# Pairing a minibinder with a strand edge of an Asp23/Gls24 protein

How does a small protein hold on to an exposed strand, whose backbone needs hydrogen bonds, while also covering the greasy side chains beside it? That is the problem posed by this site on an Asp23/Gls24 family envelope stress response protein from Erysipelotrichaceae.

Target sequence: MLNENNAMMVPDQYGQIVYNRSVFSAIARNVVEETEKVEVAETSKLFSSSHITRIEDGKLYISIPVRIAYNANVSDVCTGLQSRIFETISYMTDYKPEDIEIQVVGFIF

Starting minibinder: SIRFPMEVLIEFVENVKNDEHLYYLARFLKEFVEYTGDESIRELLIRKVKEKLSPEQFEEFMKYVEEIESQ

Computed backbone of the complex, before any changes:
């Protein structure tokens, strides 16, 4: 079921392309998984309620929980992730995320 | 934006096993204070670290904090 909270609609020359929210979540997760010194963190095993993506009023918001290597520069890693997620989504879908939040929830030792 | 809940600092402290960890804990403290833009939180964070470390570990941690701040 598609509604304003589950999908992003992007115009093209033939109408519109509909991107399900899960596509954006998958892109964000993949960027983290490809990055050294960082991993995606699950916030709760009992509840799969961690929503990496949120769509409100046609605006895409991303918030992804991560653990970062204890000896990494946290700001550099997080800024790099924000940049790469933004670039990847913008390139693939022509839509620009409104905000990309990196939630640092722990460290890798 | 980057989000650092205070519990992350406590998790780091609980996993300290050697002097290298103390050094990076001190670096993380500086990054956390700089990111929040709130210098007053520095003393709160140091107090929380002190509660979890042995006196010897805390002494070494503070040496790193002062070294890093002087750079």
């Amino acid at each position: 079921m598609l509604n304003e909270n589950n999908a992003m609609m992007v115009p093209d020359q033939y109408g519109q392309i509909v991107y399900n929210r899960s596509v954006f979540s998958a892109i964000a997760r993949n960027v983290v998984e490809e990055t050294e010194k960082v991993e995606v963190a699950e916030t709760s095993k009992l509840f799969s309620s961690s929503h990496i993506t949120r769509i409100e009023d046609g605006k895409l918001y991303i918030s992804i929980p991560v653990r970062i290597a204890y000896n990494a520069n946290v700001s550099d890693v997080c800024t790099g992730l924000q940049s790469r997620i933004f670039e990847t989504i913008s390139y693939m879908t022509d839509y620009k995320p409104e905000d990309i939040e990196i939630q640092v929830v722990g460290f890798i030792f | 934006s980057i989000r650092f809940p205070m519990e992350v600092l406590i998790e780091f402290v609980e996993n300290v096993k050697n002097d290298e960890h103390l050094y990076y804990l001190a670096r993380f403290l500086k990054e956390f204070v700089e990111y929040t833009g709130d210098e007053s939180i520095r003393e709160l964070l140091i107090r929380k670290v002190k509660e979890k470390l042995s006196p010897e570990q805390f002494e070494e941690f503070m040496k790193y904090v002062e070294e890093i701040e002087s750079q």

All structures and effects on binding described here come from a prediction model, not from laboratory tests.

The binder's opening strand, S1 to R3, pairs with the backbone of target I100, I102 and V104. A loop follows, then two helices that face target Y70, V74, F107 and F109. Each variant is made from, and compared with, the best so far, called the working design.

## I2->N

What happens when a polar amide replaces isoleucine in the binder's strand? Predicted binding is sharply reduced. I2 rests against target C78, whereas N2 leaves the binder without a reliable placement. Nonpolar contact here may help secure the strand, and I2 stays.

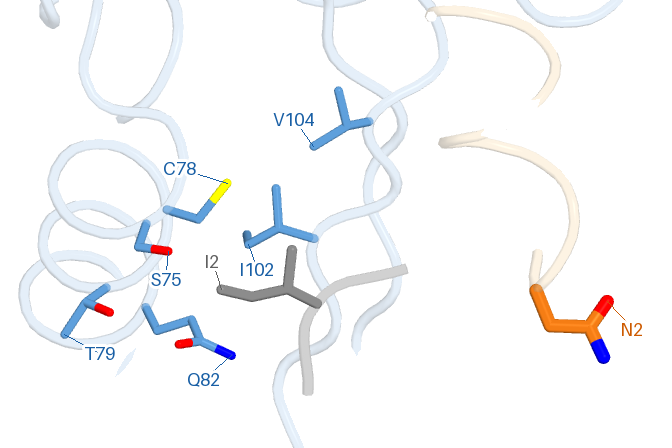
I2->N laid onto the earlier pose near target C78, Q82 and I102, with the old side chain gray, the new one orange and target residues blue. Each close-up shows one of several predicted models, with close polar atoms joined by dashes; the discussion ignores those that don't recur across predictions.

## F4->V

How does a smaller hydrophobic residue fare in the loop? The variant ranks higher and becomes the working design. F4 touches target V74 and V104, while valine touches only the latter. The contacts alone do not explain the gain, though a compact, branched residue may suit the end of the strand.

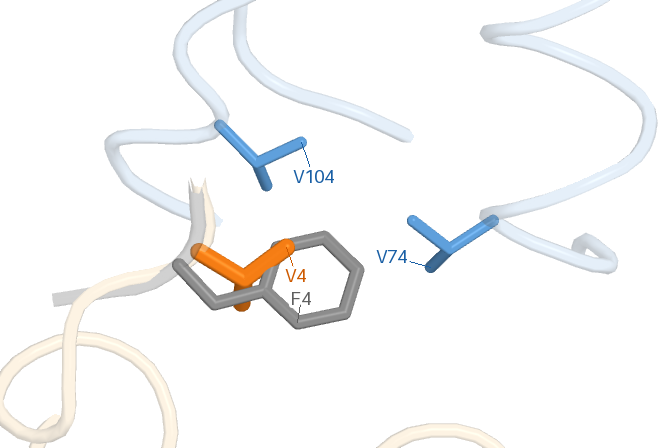
F4->V beside target V74 and V104.

## V4->Y

And if tyrosine takes that position? This change is predicted to impair binding. Y4 keeps target V104 and reaches target V74, but binder R3 loses its packing against target E101. Both rings trail valine, suggesting that bulk here disturbs the neighbouring strand.

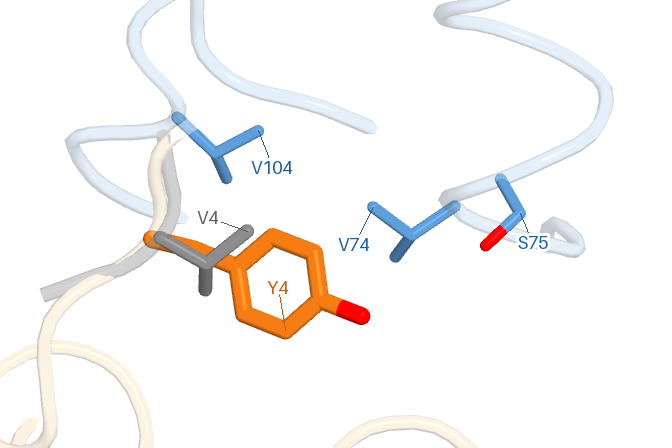
V4->Y with target V74, S75 and V104.

## R3->Q

Does the strand's positive charge matter? Predicted binding is essentially unchanged with glutamine. Like arginine, it lies against target E101 and pairs with the backbone of target I102 and V104, and it adds a hydrogen bond to that glutamate. The shared backbone pairing probably matters more than charge. R3 is retained.

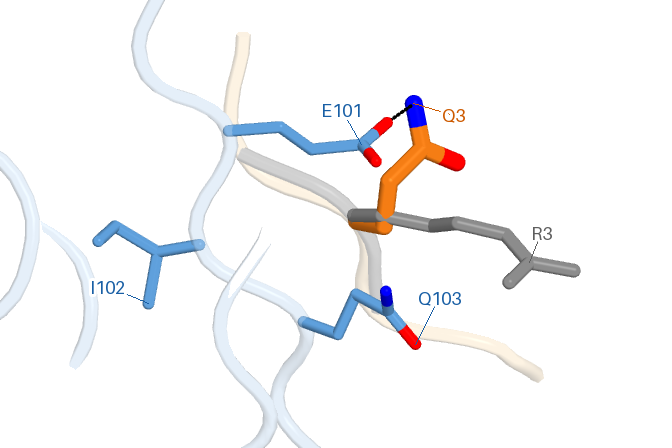
R3->Q across from target E101, I102 and Q103.

## F12->M

What does flexible methionine do in place of a ring in the first helix? It ranks far lower. F12 nestles among target Y70, F107 and F109, and with M12 no dependable bound arrangement emerges. This aromatic cluster seems to need a broad, rigid partner.

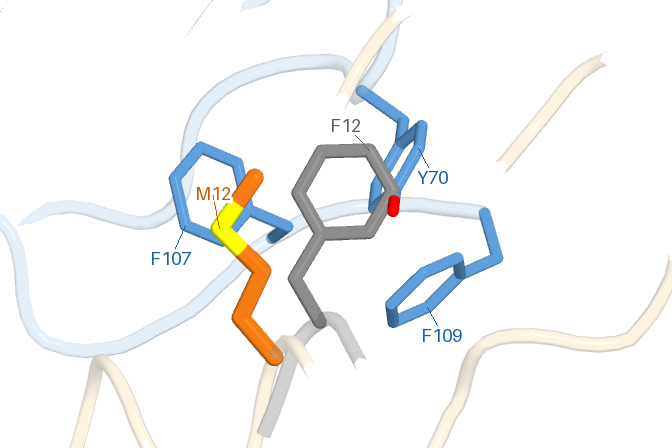
F12->M among target Y70, F107 and F109.

## E11->V

Next door, what comes of trading an acid for valine? The ranking hardly moves, so E11 stays. Glutamate only grazes target V105, G106, F107 and F109, and valine merely brushes target G106 and F109. There is apparently little interaction to lose.

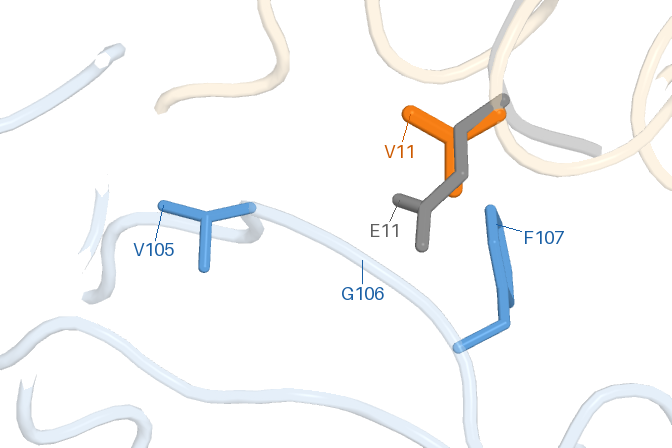
E11->V near target V105, G106 and F107.

## F28->A

Suppose a ring in the second helix shrinks to a methyl group? The change is expected to reduce affinity. F28 covers target V74 and F107, while alanine makes no lasting contact. Binder R27 gains hydrogen bonds to the backbone of target N71 and A72, but these seem not to repay the lost packing.

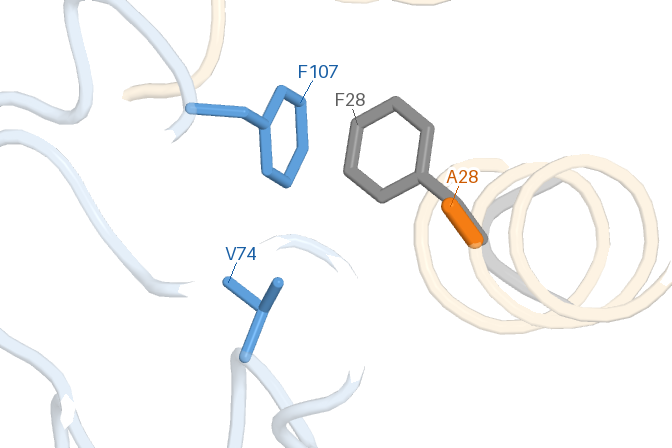
F28->A facing target V74 and F107.

## Y24->L

How does leucine serve in place of tyrosine one turn earlier? Predicted binding is greatly reduced. Y24 lies along Y70 and N71 in a target loop, and the leucine variant cannot be placed with confidence. That leaves no trustworthy new contacts to reveal the cause.

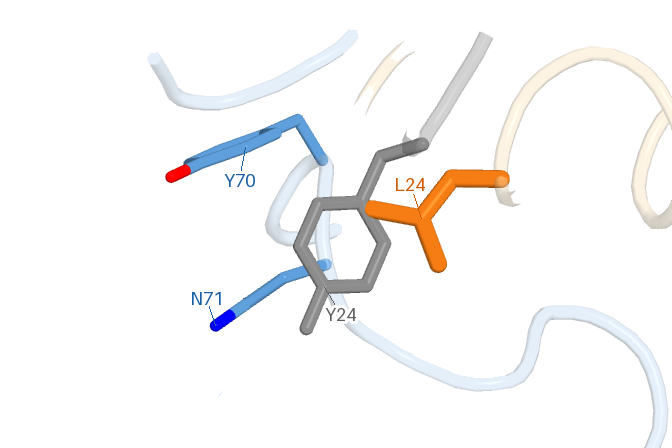
Y24->L beside target Y70 and N71.

## E31->S

What follows from putting a short serine farther along this helix? The variant ranks about level and is not adopted. E31 touches target N73 and hydrogen bonds to the backbone of target V74; serine holds no steady contact. Those interactions may be worth little because water competes for the same groups.

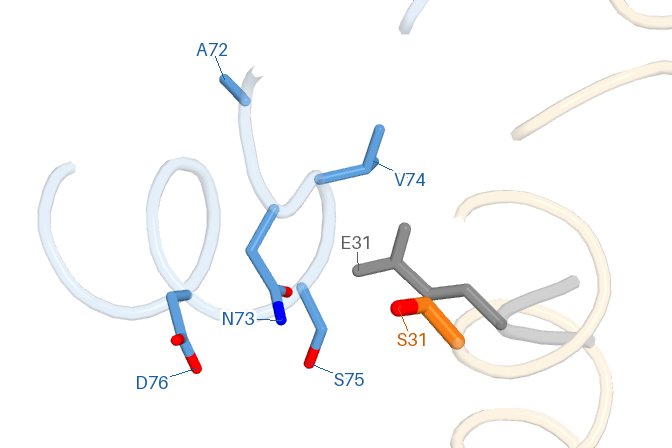
E31->S near target N73, V74 and S75.

## Y24->E

Back at position 24, what does an acid do? Predicted binding is about the same, and Y24 remains. Glutamate preserves the contacts with target Y70 and N71. Meanwhile binder R3 gains a salt bridge to target E101, and binder R27 bonds to the backbone of target N71 and A72. Tyrosine and glutamate both have polar tips, which may suit this spot better than leucine's greasy fork.

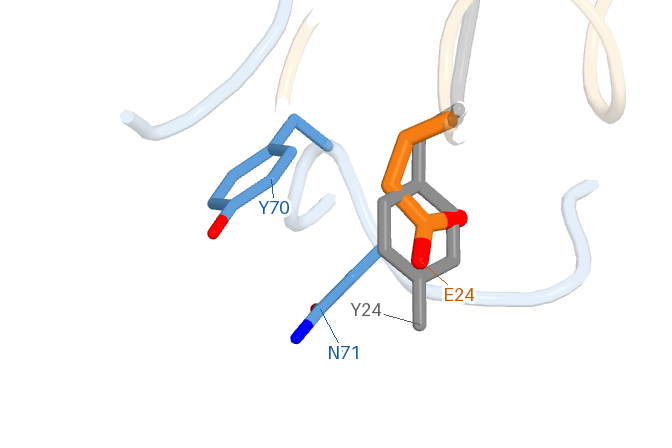
Y24->E beside target Y70 and N71.

## F12->L

How does the aromatic cluster respond to leucine? The change is predicted to impair binding severely. L12 still meets target F107 and F109 but misses target Y70, and binder E20 loses both its hydrogen bond and its packing with that tyrosine. A new bond from binder R27 to the target N71 backbone does not compensate. Together with methionine, this suggests that hydrophobicity without the ring is insufficient.

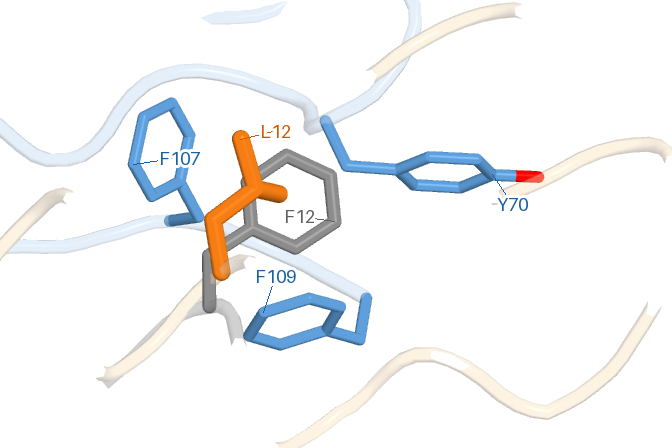
F12->L among target Y70, F107 and F109.

## F28->L

What about the same exchange at position 28? It leaves the ranking much as it was, and F28 is kept. Leucine lets go of target V74 but holds target F107. Since alanine loses both and ranks lower, reaching that target ring may be the main job here.

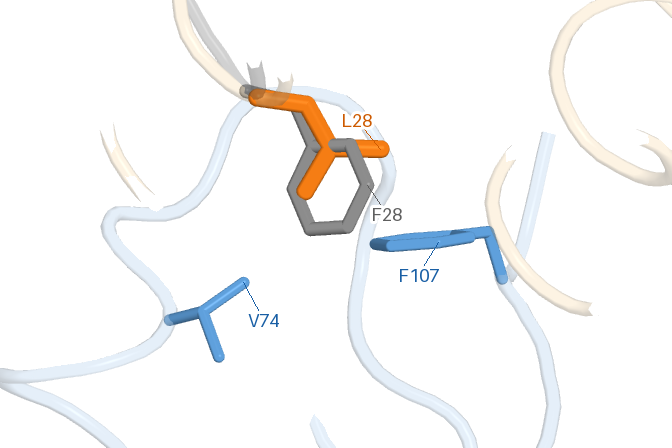
F28->L facing target V74 and F107.

## N15->L

What is the effect of swapping an amide in the first helix for a similarly sized hydrocarbon? This variant ranks lower. Both residues lean on target F109, and binder H21 now touches it too. The contacts offer no clear reason for the decline.

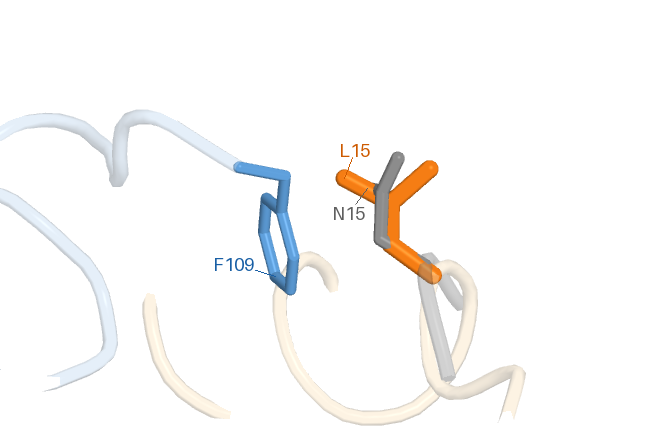
N15->L next to target F109.

## V4->R

How does the loop take a long, charged side chain? Arginine is expected to reduce affinity greatly. Valine sits against target V104, while R4 yields no convincing model of the complex. Bulk may again be at fault, now with the added cost of charge against a nonpolar surface.

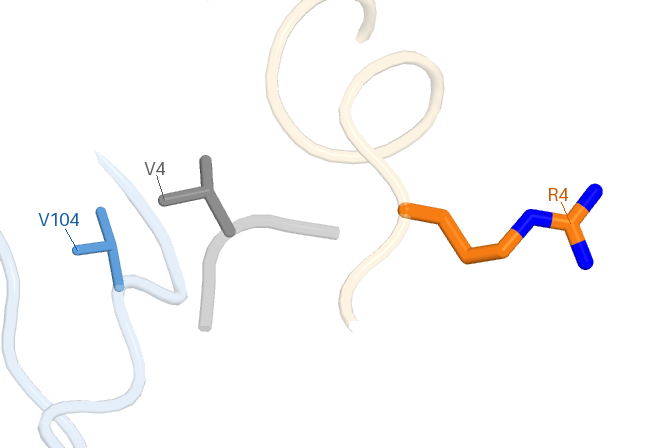
V4->R laid onto the earlier pose beside target V104.

## V8->K

What if lysine replaces valine early in the first helix? The variant ranks much lower. V8 contacts target V104, V105 and F107; lysine keeps only target V105, adding a hydrogen bond to its backbone. That bond appears a poor trade for covering a hydrophobic patch.

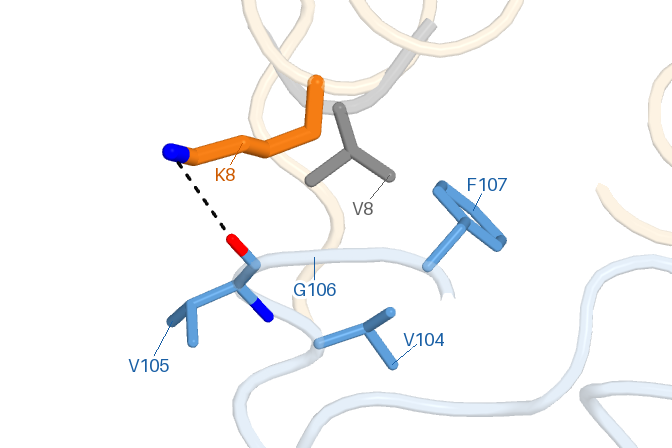
V8->K with target V104, V105, G106 and F107.

## I2->K

And lysine in the strand? Predicted binding is steeply reduced. The isoleucine that meets target C78 is gone, and the binder's position becomes uncertain. Asparagine and lysine together point to a need for nonpolar character here.

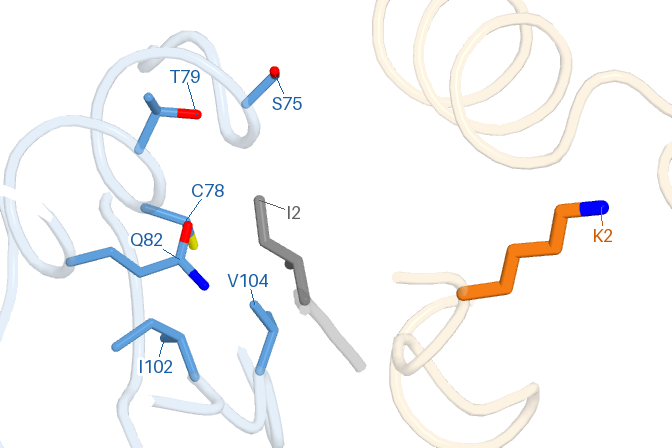
I2->K laid onto the earlier pose near target C78, Q82 and I102.

## E11->L

Does leucine make a difference at position 11? Expected affinity is practically unaltered, so the change is set aside. Glutamate's glancing contacts give way to a faint touch on target V105, probably too little to bury the leucine usefully.

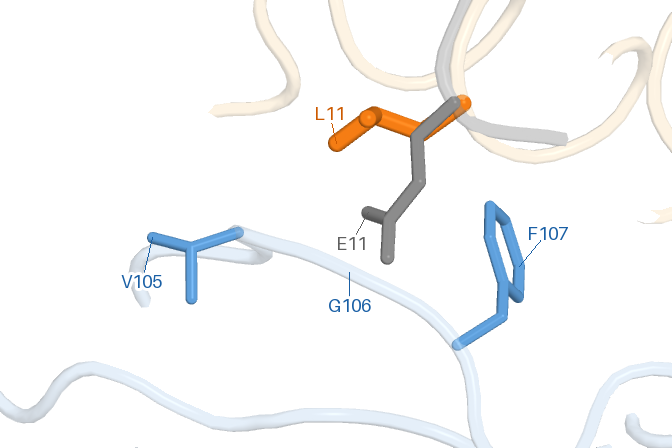
E11->L near target V105, G106 and F107.

## E11->Q

What about turning that acid into its amide? The variant ranks alongside the working design, which keeps E11. Where glutamate only skims the surface, glutamine hydrogen bonds to the backbone of target F107. At the rim of the interface, such a bond may simply replace one with water.

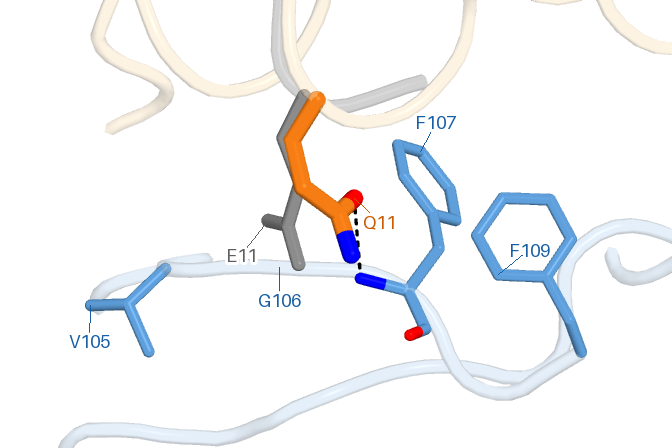
E11->Q near target V105, G106, F107 and F109.

## E31->F

What happens when an aromatic ring replaces the acid at position 31? Predicted binding is improved, and this becomes the working design. The contact with target N73 and the bond to the target V74 backbone give way to packing against target V74 and S75. Binder R3 also gains a salt bridge to target E101. Because serine removes the charge without benefit, the added packing is the likelier explanation.

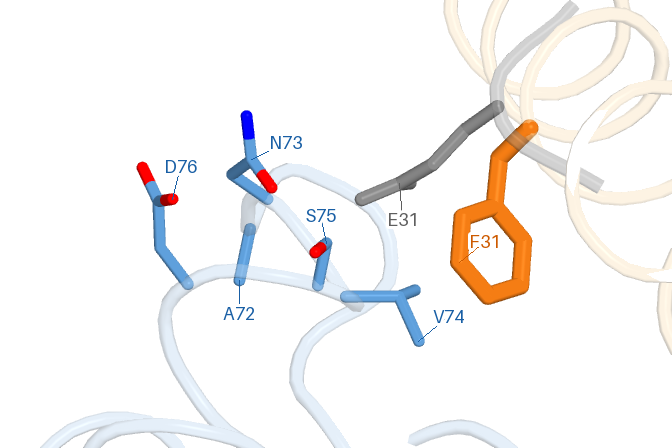
E31->F near target N73, V74 and S75.

## The final design and what this target wants

The best design carries F4->V and E31->F. It ranks far higher than the start, and its interface is predicted with confidence.

Final sequence: SIRVPMEVLIEFVENVKNDEHLYYLARFLKFFVEYTGDESIRELLIRKVKEKLSPEQFEEFMKYVEEIESQ

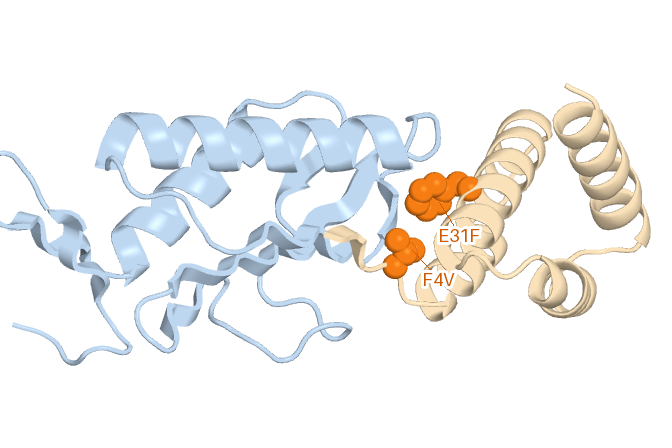
The final complex, with the target pale blue, the binder pale orange and the side chains from F4->V and E31->F as orange spheres.

The predictions favor a binder strand paired with the backbone of target I100, I102 and V104, supported by nonpolar side chains: isoleucine at binder position 2 against target C78, compact valine at 4 against target V104, and valine at 8 against target V105 and F107. They favor phenylalanine at 12 for the target's aromatic cluster, phenylalanine or leucine at 28 to reach target F107, and phenylalanine at 31 over target V74 and S75.

Polar residues have their place too. Binder position 24 accepts tyrosine or glutamate, 15 prefers asparagine to leucine, 3 takes arginine or glutamine, and 11 tolerates every replacement tried. The predictions argue against polar or charged residues at 2, large ones at 4, lysine at 8, alanine at 28, leucine at 24, and giving up the ring at 12.